User: The target is a universal stress protein from Betaproteobacteria: MYQKIFVAIDDSPTSQKALDEAIQLAKTSNAALCIAHAADESLLAQHGMGLGSYIDVDRTKQAIRDSSQALLDNAGKLAAAAGVNTETRLLEATDLRVAEQIAHGAEAFGADLIIVGTHGRRGFARLLVGSVAENLVRIAHTSLLMVRL

The starting design is a 70-residue minibinder: PRITAQQLVDFARKYIPSMFDEVIDLIKKMYDNGPTEENMKEYKKIANKMDSEERSVWKLILIQIVVVHQ

Predicted complex (target, then binder):
Amino acid sequence: MYQKIFVAIDDSPTSQKALDEAIQLAKTSNAALCIAHAADESLLAQHGMGLGSYIDVDRTKQAIRDSSQALLDNAGKLAAAAGVNTETRLLEATDLRVAEQIAHGAEAFGADLIIVGTHGRRGFARLLVGSVAENLVRIAHTSLLMVRL
Amino acid sequence: PRITAQQLVDFARKYIPSMFDEVIDLIKKMYDNGPTEENMKEYKKIANKMDSEERSVWKLILIQIVVVHQ
């Protein structure tokens, strides 16, 4: 029986379903839930050079943080409305890969289950598991539940 | 001194060419009017058709529009 559940979410299509399943499992297991999101500052590293000198890097980083915090706030409200003992966590160790940030955060929370969505998108119909979920299988020491659409 | 709508369109053409025809009008609309409730519904609908790499580019475009409207 799980007692501490860690769900990592983003703004992808599978994330809402993963969050819903995490909330229901925490509710039925009477478990504590941590809802986490890794702020994807790699957007700037990967694509910021394509926008050149026209971007305001500091304002862009703040907008990413604000968007990330809004995502977490909304998810926390859903879990609280369901009566689940919940906290939220913005993962900000941007020197780590996203999967490592999730695994580290789950360990710090003391999680006995990690829940993530896979992404089965139009362009990724041939991939059963997204890169974050795939990496978590290799590095996580905690039971892993992958939610698909 | 700020990023322009044409620069965001050019960025989309270069980095999400397969989705370009679907995003061009919304980029201009969001740039002109900001991220309204109606625009964000259309943004999310288009995002759901994208793979993860395309969504990353699409999110950065939205973020730049948010910055412009601050």

Where do they meet?

Expert: The binder's Ile3 and first helix lie against a target patch formed by His47, Gly50, Leu51 and Tyr54. Its fourth helix runs past the target's Ser12 and His47 to Arg59, Thr60, Ala63 and Ile64, while its third helix touches the target's Pro13. All structures and changes in binding described here come from computation, not measurement.

User: What does Y15N+I63N do?

Expert: This variant ranks far lower than the start and has no reliable predicted pose. In the starting binder, Tyr15 in helix 1 rests on the target's Gly50, and Ile63 in helix 4 sits against the target's Thr60, Ala63 and Ile64. Polar asparagine probably suits these surfaces poorly, though either substitution could be responsible.

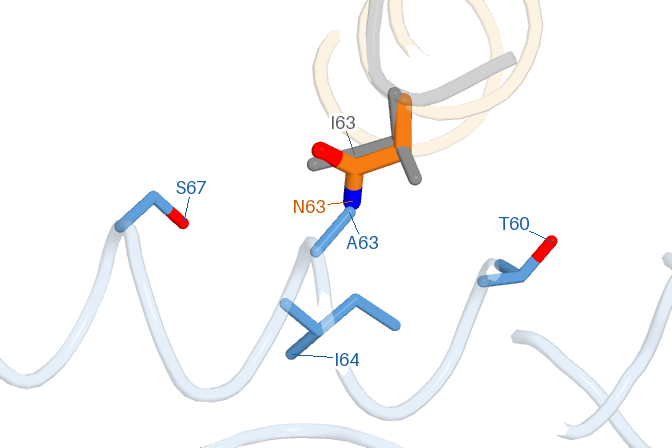
Binder substitution I63N, with the old side chain in gray, the new one in orange, and target Thr60, Ala63, Ile64 and Ser67 in blue. In every panel, a dashed line is a polar contact in that particular model; the text goes by what most predictions agree on, which may be fewer bonds.

User: And Q64S?

Expert: It is predicted to bind more weakly, so the start remains the current lead. The binder's Gln64, in helix 4, hydrogen-bonds to target Thr60 and lies against target Leu51 and Ile55. Serine may be too short to reach them, but the variant cannot be placed with confidence.

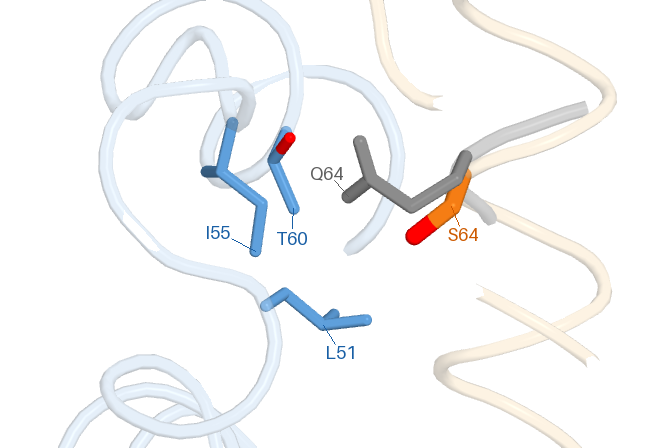
Binder substitution Q64S beside target Leu51, Ile55 and Thr60.

User: How does A47S+S56K fare?

Expert: It ranks higher and becomes the current lead. In helix 4, the binder's Ser56 only grazes target Asp40, Leu43 and His47, whereas the longer lysine settles against Leu43. Elsewhere, binder Lys44 gains a hydrogen bond to the backbone of target Asp11, and binder Glu54 a salt bridge with target Arg122. Binder position 47, in helix 3, has no consistent contact before or after, making the lysine the likelier contributor, although it is not tested alone.

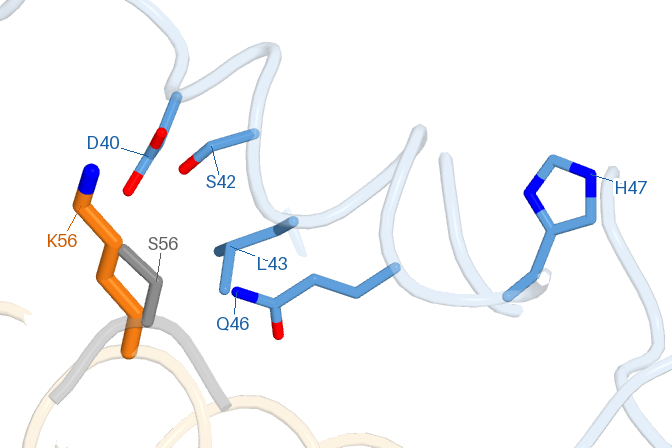
Binder substitution S56K with target Asp40, Leu43 and His47.

User: What about Q7L+F11W on that background?

Expert: The ranking is essentially unchanged, and neither substitution is kept. In binder helix 1, Leu7 touches target Tyr54 as glutamine does. Trp11 keeps the phenylalanine's contact with target Leu51 and adds packing and a backbone hydrogen bond at target His47, but binder Ile3 loses Leu51. The gains and losses may cancel.

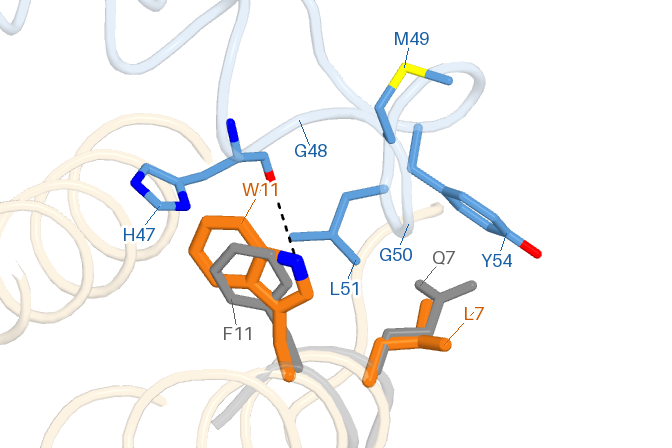
Binder substitutions Q7L+F11W near target His47, Gly50, Leu51 and Tyr54.

User: And Q7H by itself?

Expert: Tighter binding is predicted, and this becomes the current lead. Histidine, like glutamine, lies against target Tyr54, and its flat ring may suit that aromatic neighbour better. The binder's Ile3 also trades target Leu51 for Ile55, its Leu8 picks up Leu51, and its Ser52 reaches target His119, so the benefit could be indirect.

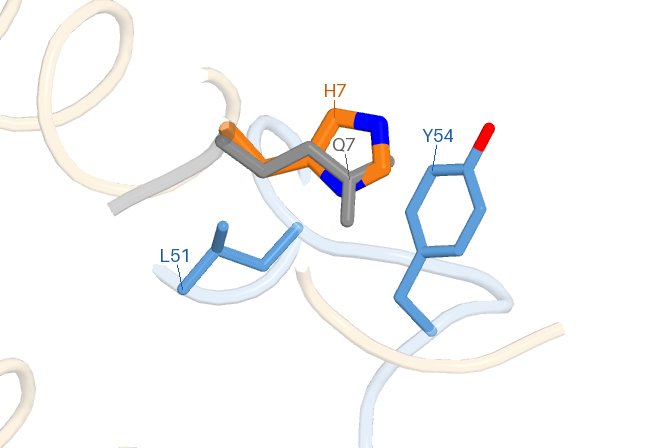
Binder substitution Q7H next to target Leu51 and Tyr54.

User: What happens with K56S+V66K?

Expert: The variant ranks much lower. In the current lead, Lys56 forms a salt bridge with target Asp40 and leans on target Leu43, while serine merely brushes Leu43 and His47. Binder Lys66 hydrogen-bonds to target Ser67 from a helix 4 position that had no steady partner, and new hydrogen bonds form to target Arg59. Losing Lys56's charge and reach plausibly outweighs these gains, though Lys66 may carry its own cost.

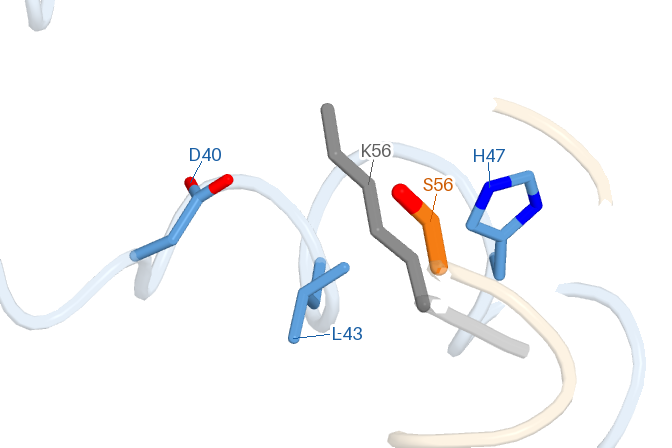
Binder substitution K56S with target Asp40, Leu43 and His47.

User: How does R2K compare?

Expert: It comes out about level, so the current lead stays. Either residue at this binder loop position only skims target Tyr54, and both are positively charged, so the interface probably changes little.

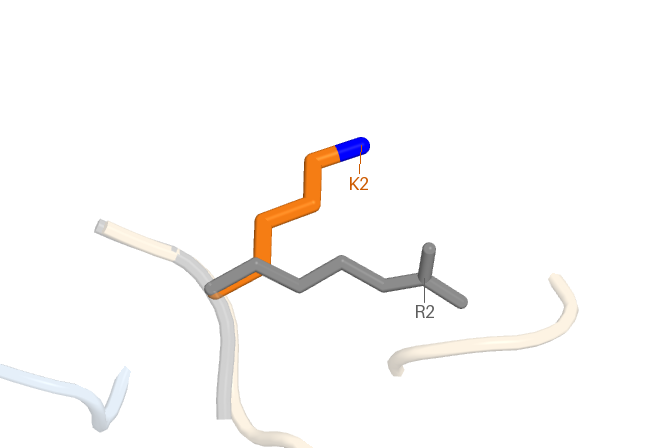
Binder substitution R2K, with no target residue close enough to draw.

User: What does H7Y do?

Expert: It is predicted to bind far more weakly. Tyrosine keeps the contact with target Tyr54, adds target Leu51 and hydrogen-bonds to the backbone of target Gly50. Binder Leu60 also gains Leu51. However, the binder's Ile3, Leu8 and Phe11 lose target Ile55, Leu51 and His47, respectively. The larger ring seems to make its contacts at its neighbours' expense.

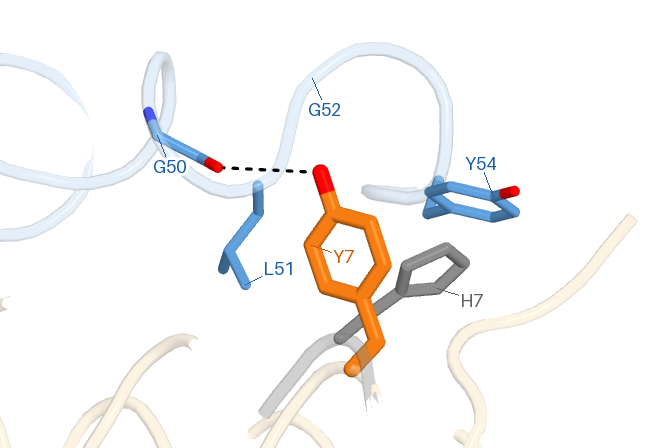
Binder substitution H7Y beside target Gly50, Leu51, Gly52 and Tyr54.

User: And L8H+Y15M?

Expert: That pair ranks far below the current lead, with no dependable pose. Both positions are in binder helix 1, where Leu8 rests against target Leu51 and Tyr15 now only grazes target His47 and Gly50. Putting polar histidine into a contact between two leucines is a plausible cause, but the methionine's share is unknown.

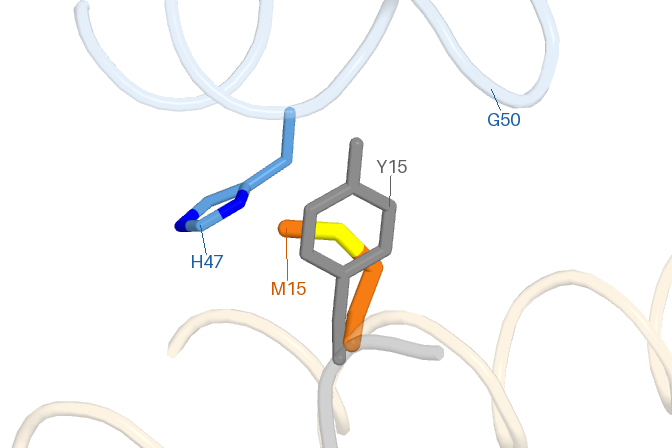
Binder substitution Y15M, laid onto the earlier design's pose, with target His47 and Gly50.

User: Where does R55E+K59R land?

Expert: Lower than the current lead. In binder helix 4, position 55 swaps target Ser12 for Arg121 as its charge reverses. Binder Lys59 lightly touches target Asp11, His37 and Ser67, and arginine there is just as loosely engaged, with target Leu43. The binder's Gln64 gains target Ile55, but its Ser52 loses target His119 and its Ile63 loses target Ala63. Those losses may matter, though the contacts single out neither substitution.

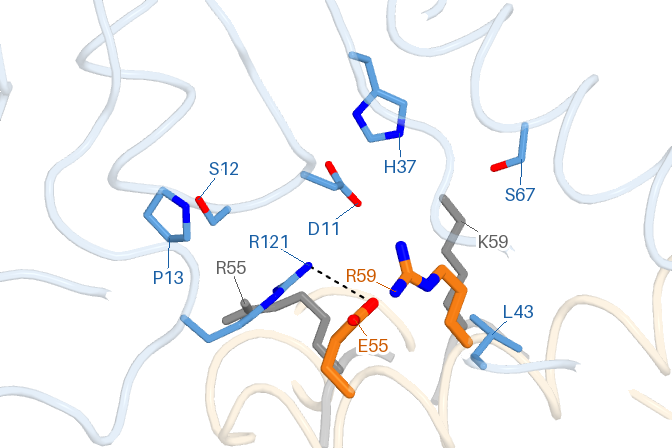
Binder substitutions R55E+K59R among target Asp11, Ser12, His37, Leu43, Ser67 and Arg121.

User: What about I3E+F11S?

Expert: Predicted binding is much weaker, and the variant's placement is uncertain. The current lead's Ile3, in the opening loop, covers target Tyr54 and Ile55, while its Phe11 covers target His47, Gly50 and Leu51. A charged glutamate and a small serine would presumably strip much of the hydrophobic packing from this patch.

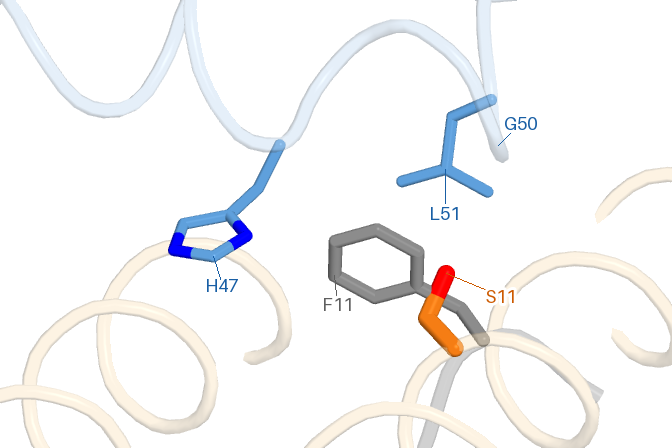
Binder substitution F11S, laid onto the earlier design's pose, with target His47, Gly50 and Leu51.

User: How does N48D+K59F do?

Expert: It ranks higher, and both substitutions pass into the current lead. Where lysine makes only glancing contacts, binder Phe59 sits against target Ile64 and Ser67, probably extending the nonpolar face of helix 4. In helix 3, Asp48 keeps the asparagine's contact with target Pro13, and binder Lys44 gains a salt bridge with target Asp11. Some packing on target His47 and His119 is lost. The improvement belongs to the pair, since neither is tested alone.

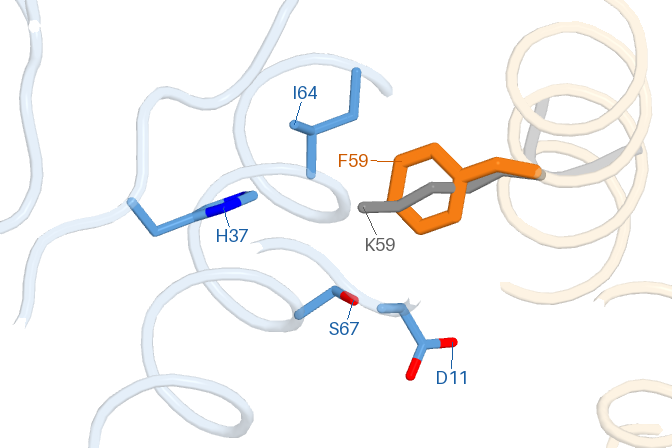
Binder substitution K59F with target Asp11, His37, Ile64 and Ser67.

User: And I63A?

Expert: This variant falls far down the ranking. The binder's isoleucine fits against target Thr60, Ala63 and Ile64, whereas alanine scarcely reaches the first two. Binder Leu8 also loses target Leu51. Since alanine is nonpolar too, this single substitution suggests that the position needs bulk.

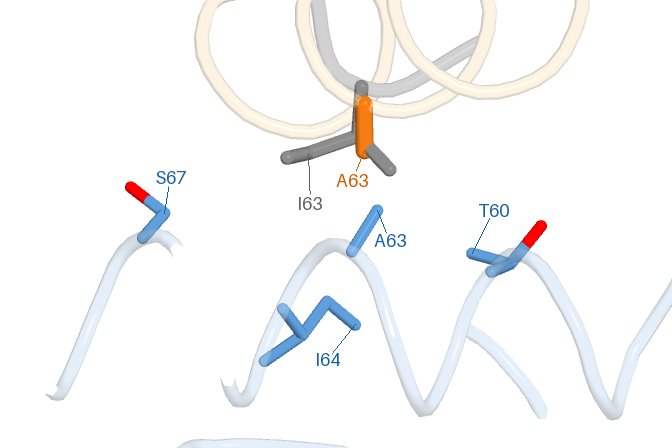
Binder substitution I63A facing target Thr60, Ala63, Ile64 and Ser67.

User: What comes of R55E+F59D?

Expert: It is expected to bind much more weakly. The binder's position 55 leaves target Ser12 and its position 59 leaves target Ile64 and Ser67. Both now meet target Arg121, Asp59 through a salt bridge. The pose shifts, bringing binder Ser52 onto target Phe124 while the binder's Lys44 and Asp48 lose target Asp11 and Pro13. The added negative charge may draw the binder away from a better fit.

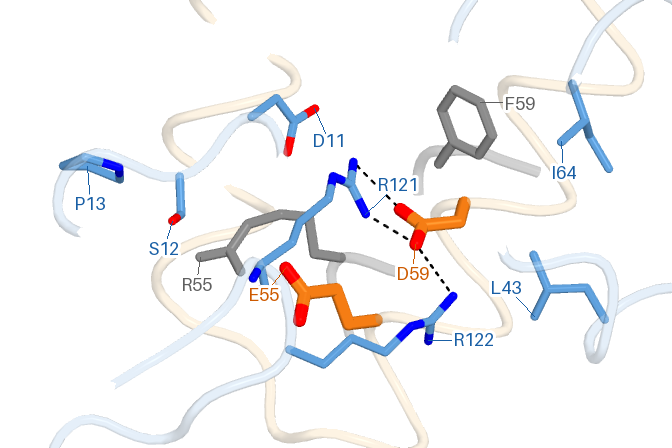
Binder substitutions R55E+F59D near target Asp11, Ser12, Pro13, Ile64 and Arg121.

User: How about L8V?

Expert: It ranks far lower. Binder Leu8 reaches target Leu51, but valine finds no lasting partner, and new contacts elsewhere with target His47 and Leu51 do not compensate. Valine is shorter and less favorable in a helix, and either property could contribute.

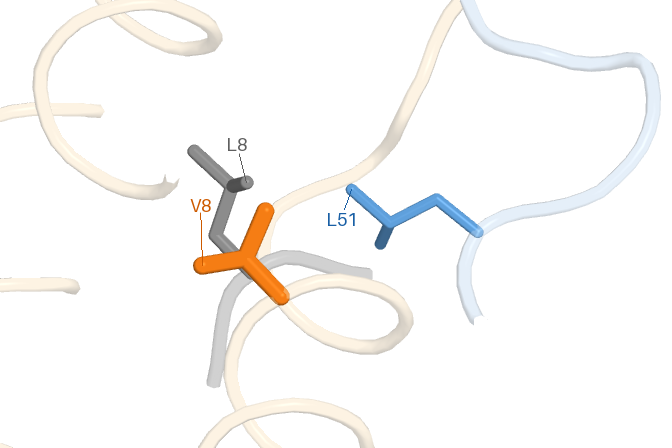
Binder substitution L8V beside target Leu51.

User: What does D48T+I63H give?

Expert: Far weaker predicted binding, with no trustworthy pose. The current lead's Asp48 touches target Pro13, and its Ile63 occupies the surface at target Thr60, Ala63 and Ile64. Histidine has bulk but is flat and polar, so a poor fit would agree with the other replacements of Ile63. The threonine could also play a part.

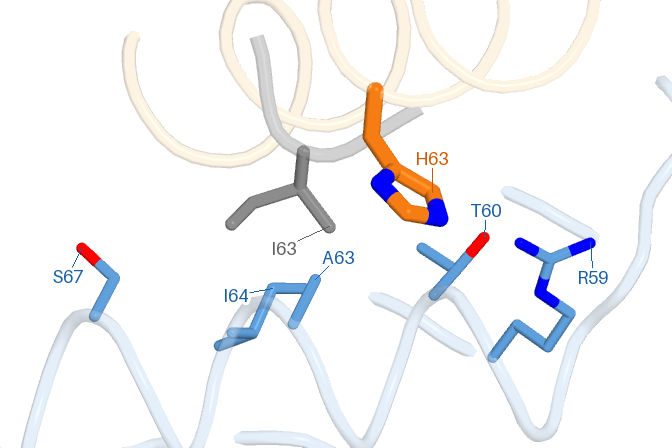
Binder substitution I63H with target Arg59, Thr60, Ala63, Ile64 and Ser67.

User: And H7Q+Y15E?

Expert: It ranks lower, leaving the current lead in place. Binder Gln7 still touches target Tyr54, and Glu15 keeps only a faint contact with target His47, where tyrosine also brushes Met49 and Gly50. The binder's Phe11 and Gln64 gain contacts, but its Ile3 moves from target Ile55 back to Leu51, and its Leu8 loses Leu51. That reverses changes seen with Q7H and may explain the drop, although the glutamate cannot be excluded.

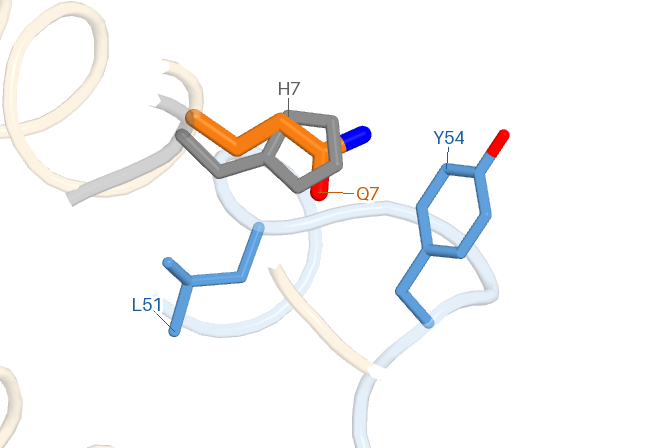
Binder substitution H7Q next to target Leu51 and Tyr54.

User: Which design is best overall?

Expert: The one carrying Q7H+A47S+N48D+S56K+K59F, which ranks far higher than the start and has a confidently predicted interface: PRITAQHLVDFARKYIPSMFDEVIDLIKKMYDNGPTEENMKEYKKISDKMDSEERKVWFLILIQIVVVHQ

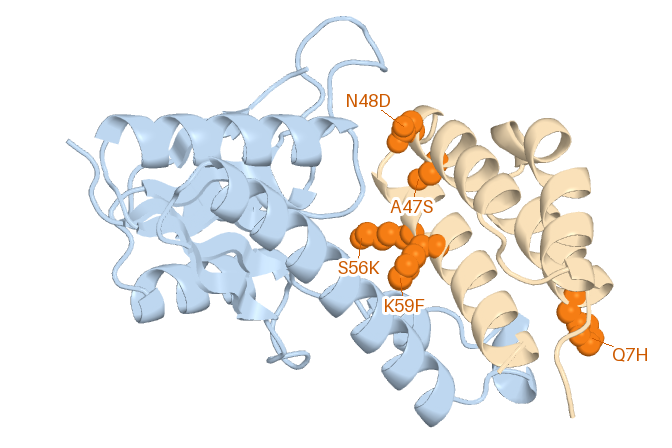
The whole final complex, with the target in pale blue, the binder in pale orange, and side chains that differ from the start as orange spheres.

User: So what does this target want from a binder?

Expert: The predictions favor two largely hydrophobic contact areas. Against the target's Gly50, Leu51, Tyr54 and Ile55, they favor the binder's nonpolar Ile3, Leu8 and Phe11, with a compact histidine ring at position 7. Against the target helix from Thr60 to Ser67, they favor the binder's bulky Ile63 and aromatic Phe59, with Gln64 long enough to hydrogen-bond to Thr60. Alongside these, the binder's positive Lys44 and Lys56 pair with target Asp11 and Asp40. The evidence is clearest for binder positions 7, 8, 63 and 64, each changed alone.

The predictions disfavor shortening binder residues 8, 63 or 64, putting tyrosine at 7, adding polar groups at the nonpolar positions, and making both 55 and 59 acidic. A new hydrogen bond or salt bridge appears to be a poor trade when it costs the packing already in place.